# Nanobody mutations against a RelE/StbE toxin

Target, a bacterial type II toxin-antitoxin mRNA interferase toxin of the RelE/StbE family: MKTRVSIAKKAEKSLNKIPKHILIQFDLWVEIIETDGLKSMQKVKGYRDHALKGERKGQRSSSLSKSWRVIYQLNEVTNQLTVEVLEVNHHEYKK

Starting nanobody, numbered sequentially like the target: QVQLVETGGGLVQPGGSLRLSCTASGFTFSARFMTWYRQAPGKQRELVAVIGLSNDYTNYTDSVRGRFTISRDNTKNMVYLQMNSLKPEDTAVYYCNVYTGSSWGQGTQVTVSS

Here is the predicted structure of the unmutated complex.
């Protein structure tokens, strides 16, 4: 099964505004998924990959840093798994 | 399989211009940062420019800032390097790649000489 990453328009807009060091971490995250597969990415402890609940049921989160998250969902069509990046979000304390 | 094909190199005089092109395949181009590197004879390969997922995020090594412009066309899976005000020190084989990638094309030779 081939695994590919796609970027939704909302996430693409966010990625154009993200700090350089976070964009590097995003590029590494994509590389691991497309080269080694989704499960290999999920085994990386620092990503803290997990399923979301409530309004985001069916979506998953991976951490690129303490304050930056990738929100994605999975779509399987024919023998291809697509990791669709929905959002890349910043959560930072304003103090 | 990742494939990168660089074109557009050539011989130019100092002060001249060239536009390099890179065609990429074997990965999801629009989801990856792209870079240009160069390698002069007897030297290590060095980073020249980086572009994010769109033309809105670019960065350059100091020796080319203001002279070179990296750009991309995600509909064609292409990345470009516009090189202006070329100097003999820009002579090198130029390579494109994904930012974190380890697969390399053959590169394209740029020679700046009188």
């Amino acid at each position: 099964m081939k695994t590919r990453v796609s970027i939704a328009k909302k996430a693409e807009k966010s990625l154009n505004k993200i700090p350089k060091h976070i964009l590097i971490q995003f590029d590494l995250w994509v590389e691991i998924i497309e080269t080694d597969g989704l499960k290999s990415m999920q085994k990386v402890k620092g990503y803290r990959d997990h399923a979301l609940k409530g309004e985001r049921k069916g979506q998953r989160s991976s951490s690129l840093s303490k304050s930056w998250r990738v929100i994605y969902q999975l779509n399987e069509v024919t023998n291809q798994l697509t990791v669709e990046v929905l959002e890349v979000n910043h959560h930072e304390y304003k103090k | 399989q990742v494939q990168l094909v660089e074109t557009g190199g050539g011989l130019v005089q100092p002060g001249g211009s060239l536009r390099l092109s890179c065609t990429a395949s074997g990965f999801t181009f629009s989801a990856r940062f792209m870079t240009w590197y160069r390698q002069a004879p007897g030297k290590q390969r060095e980073l020249v420019a980086v572009i994010g997922l769109s033309n809105d995020y670019t960065n350059y090594t100091d020796s080319v800032r203001g002279r070179f412009t990296i750009s991309r066309d995600n509909t064609k899976n292409m990345v470009y390097l516009q090189m202006n005000s070329l100097k003999p020190e820009d002579t090198a084989v130029y390579y494109c790649n994904v930012y974190t990638g380890s697969s390399w094309g053959q590169g394209t030779q740029v020679t700046v000489s009188s």

All structures and outcomes here are computed predictions, untested by experiment.

## S54G

Q: The binder's Ser54, in CDR2, hydrogen-bonds to the target's Asn16. What happens without its side chain?

A: The prediction is essentially unchanged, and the starting design remains the incumbent. Gly54 only grazes the target's Glu12 and Asn16, so that bond seems to contribute little.

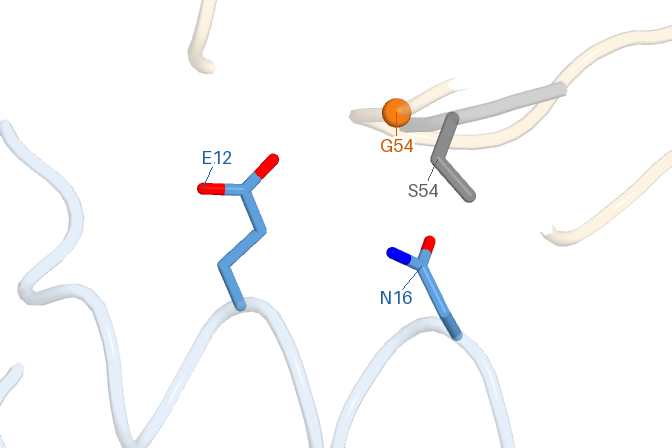
S54G near Glu12 and Asn16, with the old side chain gray, the new one orange and target residues blue. Each close-up shows one of several predicted models, with close polar atoms joined by dashes; the text follows the consensus of the predictions, so the two can differ.

## Y57L

Q: Tyr57, in the binder's CDR2, rests against the target's Leu23. How does leucine compare?

A: It brings a predicted loss and is dropped. The model cannot place the variant reliably. Leucine is hydrophobic too, but may lack the ring's reach.

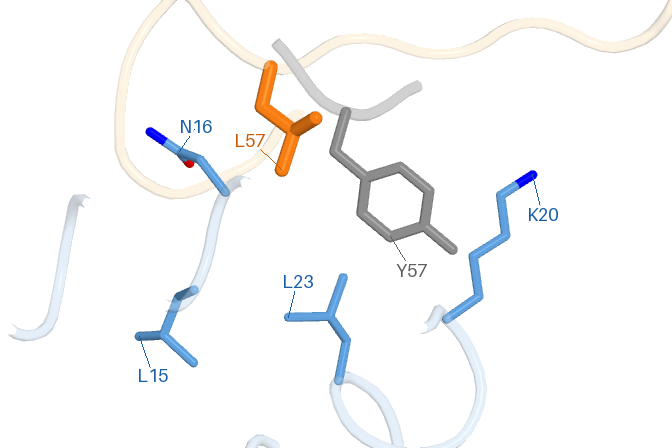
Y57L with target Leu15, Asn16, Lys20 and Leu23.

## Y57S and T100R

Q: The binder's Tyr57 touches target Leu23, while its CDR3 Thr100 hydrogen-bonds to target Asp27 and contacts Leu28. What do serine and arginine do?

A: A large predicted loss leaves the incumbent standing. No dependable pose emerges. Serine may give up packing, or arginine may crowd threonine's site.

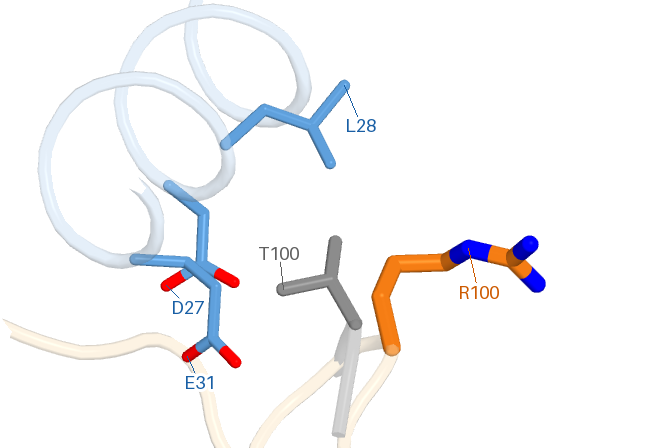
T100R overlaid on the incumbent's pose, with target Asp27, Leu28 and Glu31.

## Y57F and Y99N

Q: The binder's Tyr57 meets target Leu23, and its CDR3 Tyr99 lies against target Ile24 and Asp27. What if the first loses its hydroxyl and the second becomes asparagine?

A: The pair is a predicted loss and is set aside. Its placement is uncertain. Asparagine offers less nonpolar surface, though either mutation could be responsible.

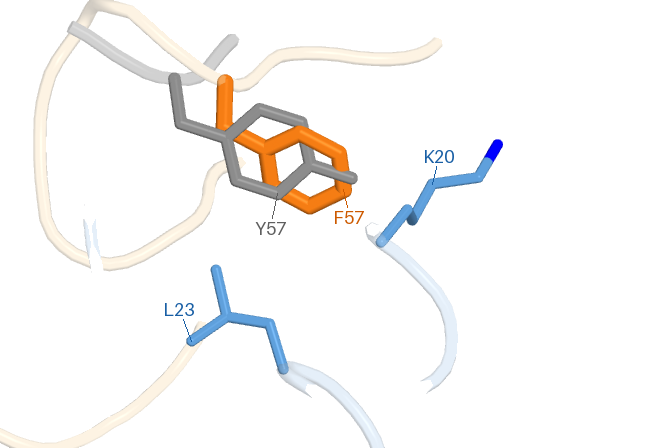
Y57F beside target Lys20 and Leu23.

## F27Y and A31G

Q: In the binder's CDR1, Phe27 brushes target Glu34 and Ala31 sits against target Ile7. What follows from adding a hydroxyl to one and removing a methyl from the other?

A: The predicted loss is large, and neither is kept. The pose is unresolved. Glycine might loosen the loop and forfeit packing, but tyrosine's part is unknown.

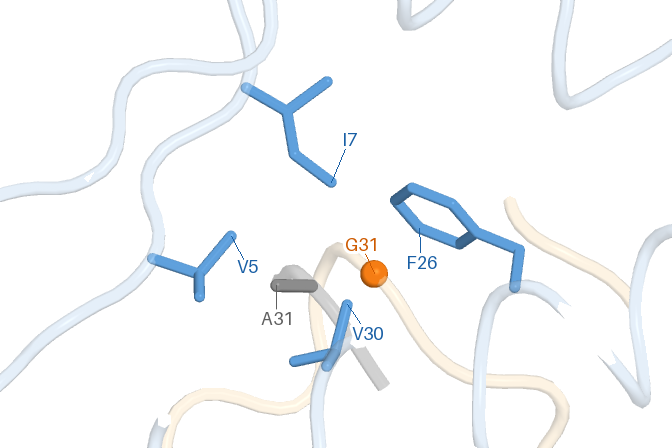
A31G among target Val5, Ile7, Phe26 and Val30.

## Y99S and T100D

Q: The binder's Tyr99 contacts target Ile24 and Asp27, and its Thr100 bonds to that same aspartate. How do serine and aspartate fare?

A: They are discarded after a large predicted loss. With no trustworthy pose, the cause is conjecture: Asp100 may repel target Asp27, while serine covers little surface.

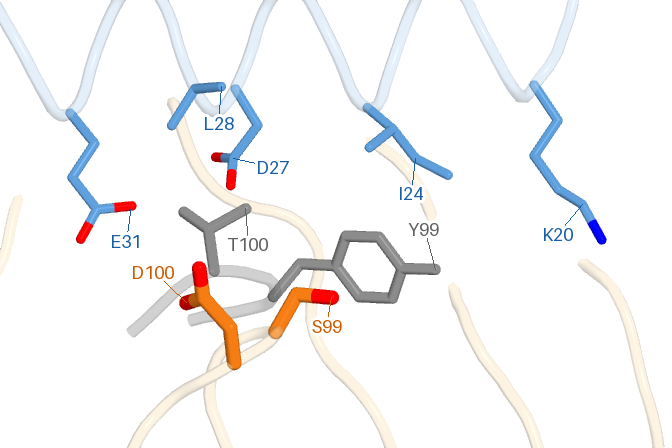
Y99S and T100D near target Ile24, Asp27, Leu28 and Glu31.

## A31M

Q: The binder's Ala31 touches Ile7 on a target strand. What does a longer hydrophobic side chain do here?

A: Methionine causes a large predicted loss, so alanine stays. The model finds no convincing arrangement, which suggests too little room for the longer chain.

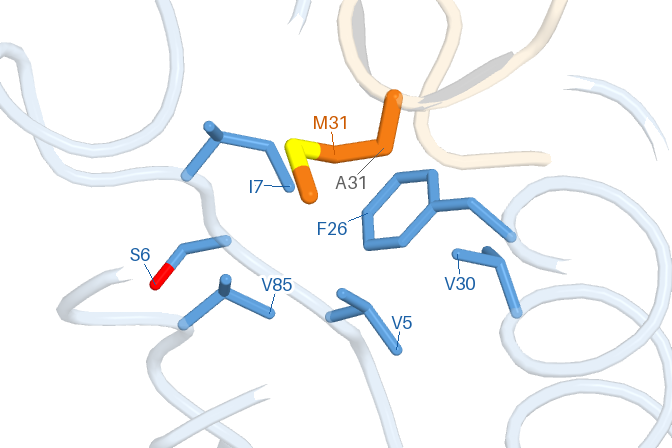
A31M overlaid on the incumbent's pose, near target Val5, Ile7, Phe26 and Val30.

## Y99P and T100D

Q: The binder's Tyr99 and Thr100 together cover target Ile24, Asp27 and Leu28. What comes of proline followed by aspartate?

A: This is a large predicted loss, and the incumbent holds. The pose is indeterminate. Charge repulsion could explain both Asp100 variants, although proline may also distort CDR3.

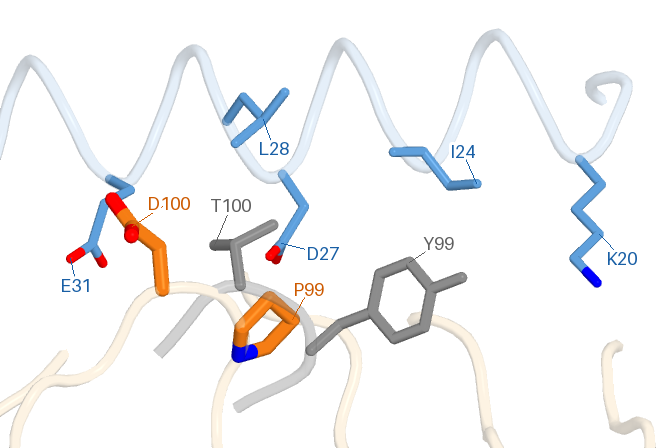
Y99P and T100D overlaid on the incumbent's pose, with target Ile24, Asp27 and Leu28.

## T28N and L53F

Q: The binder's CDR1 Thr28 hydrogen-bonds to target Glu34, and its CDR2 Leu53 touches target Leu15. What do an amide and an aromatic ring change?

A: A predicted gain makes this variant the incumbent. Asn28 bonds to the target's Arg4, Glu34 and Val5 backbone, while Phe53 spans target Ile7, Glu12 and Leu15. Either the wider hydrogen bonding or the broader packing could account for it.

The pose also shifts. The binder's Tyr57 now bonds to the backbone of target Asn16, and its Arg32 loses the salt bridge to target Glu31.

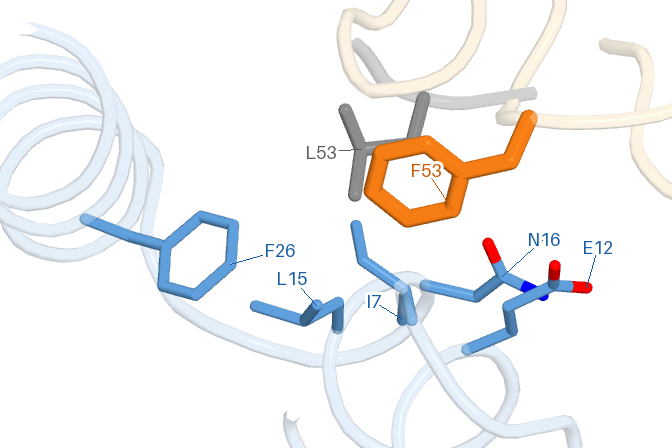
L53F among target Ile7, Glu12, Leu15, Asn16 and Phe26.

## N28H and Y99H

Q: The binder's Asn28 links target Arg4, Val5 and Glu34, and its Tyr99 now leans on target Lys20 and Leu23. How does histidine do at both sites?

A: The variant is rejected with a large predicted loss. It has no reliable pose. Histidine may miss the amide's bonding geometry or be too polar beside Leu23.

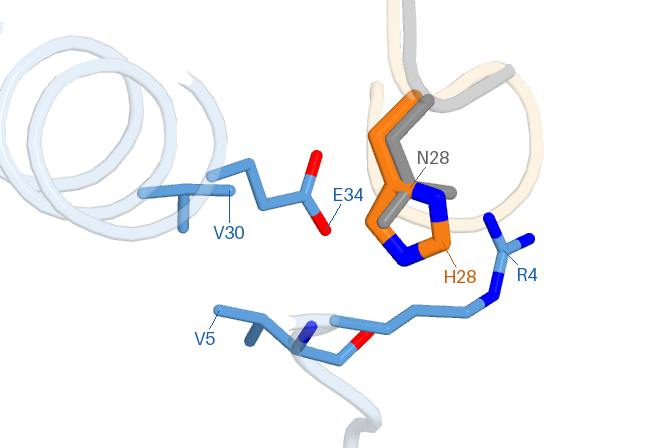
N28H overlaid on the incumbent's pose, with target Arg4, Val5, Val30 and Glu34.

## S54F and Y57R

Q: The binder's Ser54 skims target Glu12, while its Tyr57 contacts and bonds to target Asn16. What do phenylalanine and arginine bring?

A: They bring a large predicted loss and are not retained. Placement is unclear. Phenylalanine may crowd the helix, or arginine may replace the flat tyrosine ring poorly.

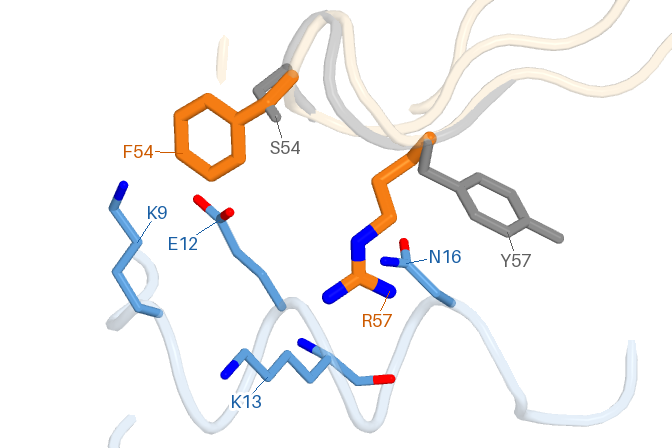
S54F and Y57R overlaid on the incumbent's pose, near target Lys9, Glu12, Lys13 and Asn16.

## F33W and Y57D

Q: The binder's CDR1 Phe33 lies against target Asn16 and Leu23, and its Tyr57 also engages Asn16. What happens with tryptophan and aspartate?

A: The incumbent survives, as the predicted loss is large. The model settles on no pose. Tryptophan could be too bulky, and aspartate sacrifices a ring's packing surface.

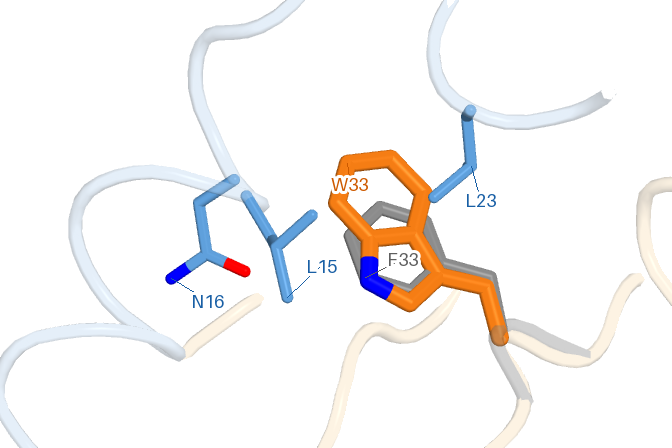
F33W overlaid on the incumbent's pose, with target Leu15, Asn16 and Leu23.

## D56S and V98Y

Q: Neither the binder's CDR2 Asp56 nor its CDR3 Val98 touches the target consistently. What is the effect of serine and tyrosine?

A: Together they give a predicted gain and become part of the incumbent. Ser56 lightly touches target Glu12 and Asn16, and Tyr98 grazes target Asp27 and Glu31. The binder's Arg32 regains its salt bridge to Glu31 and its Ser54 bonds to Glu12, though Tyr57 loses its backbone bond. Removing a negative charge near Glu12 may help, but neither mutation is tested alone.

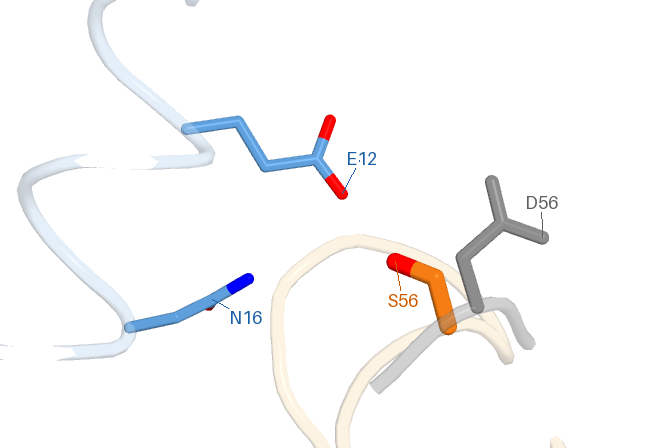
D56S near target Glu12 and Asn16.

## Y99L

Q: The binder's Tyr99 sits against target Lys20 and Leu23. How does a branched aliphatic side chain compare?

A: Leucine delivers a large predicted gain and is carried forward. It contacts target Leu23 and Asp27, probably because a compact, nonpolar side chain nests more closely against this helix.

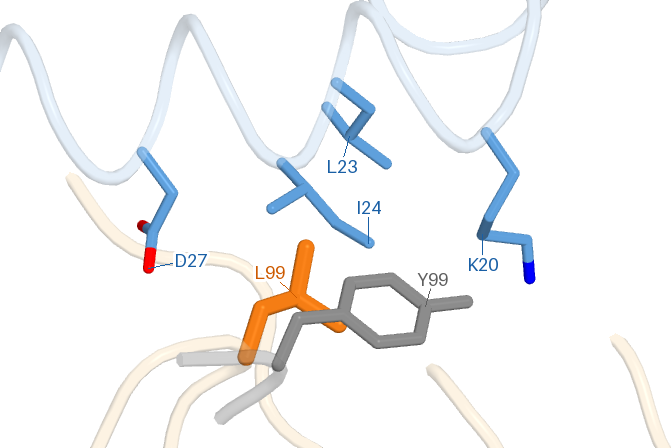
Y99L with target Lys20, Leu23, Ile24 and Asp27.

## F53Y and Y98N

Q: The binder's Phe53 covers target Ile7, Glu12 and Leu15, and its Tyr98 now rests on target Glu31. What do tyrosine and asparagine do in their place?

A: A large predicted loss rules the pair out. Tyr53 keeps the same neighbors, but Asn98 makes no lasting contact. The binder's Arg32 loses target Val30 and its bond to the Asp27 backbone, and Leu99 leaves Asp27. Tyr98 may have supported these contacts, though a hydroxyl in the nonpolar patch at position 53 could also be costly.

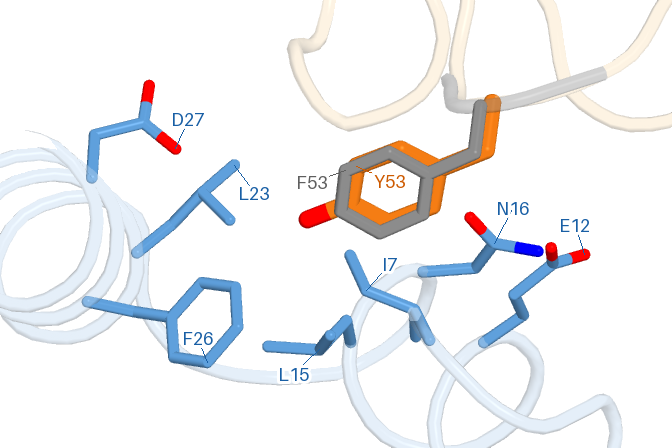
F53Y among target Ile7, Glu12, Leu15 and Phe26.

## A31F and F53W

Q: The binder's Ala31 now touches target Val5, and its Phe53 meets target Ile7, Glu12 and Leu15. What if both grow?

A: The result is a large predicted loss, leaving the incumbent unchanged. No credible pose is found. Crowding at position 31 would fit the methionine result, but tryptophan may contribute.

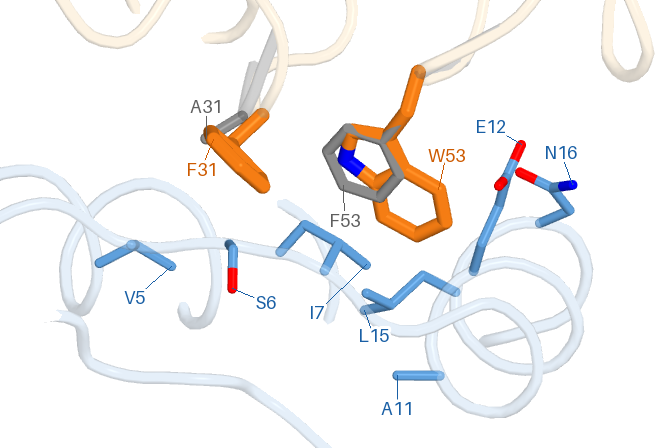
A31F and F53W overlaid on the incumbent's pose, near target Val5, Ile7, Glu12 and Leu15.

## What the target wants

The best design carries T28N, L53F, D56S, V98Y and Y99L, with a confidently modelled interface and a large predicted gain over the start.

Final sequence: QVQLVETGGGLVQPGGSLRLSCTASGFNFSARFMTWYRQAPGKQRELVAVIGFSNSYTNYTDSVRGRFTISRDNTKNMVYLQMNSLKPEDTAVYYCNYLTGSSWGQGTQVTVSS

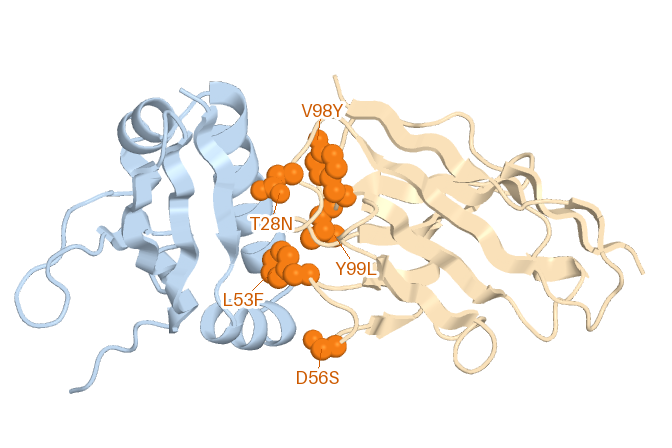
The final complex, with the target pale blue, the binder pale orange and mutated side chains as orange spheres.

Around the target's acidic Asp27 and Glu31, the predictions favor a binder with Arg32 for salt bridges, Thr100 for hydrogen bonds and Tyr98 for packing. Beside target Leu23, they favor nonpolar Phe33 and Leu99, the only mutation to give a predicted gain by itself.

The preferred design also sets Phe53 against target Ile7 and Leu15, small Ala31 against Val5, and Tyr57 against Asn16. Its neutral polar side chains supply hydrogen bonds: Asn28 to target Arg4, Val5 and Glu34, and Ser54 and Ser56 to target Glu12.

The predictions argue most directly against methionine at binder position 31 and leucine at 57. More tentatively, since the evidence comes from paired mutations, they disfavor charge at 100, small or polar replacements at 98 and 99, and tryptophan at 33 or 53.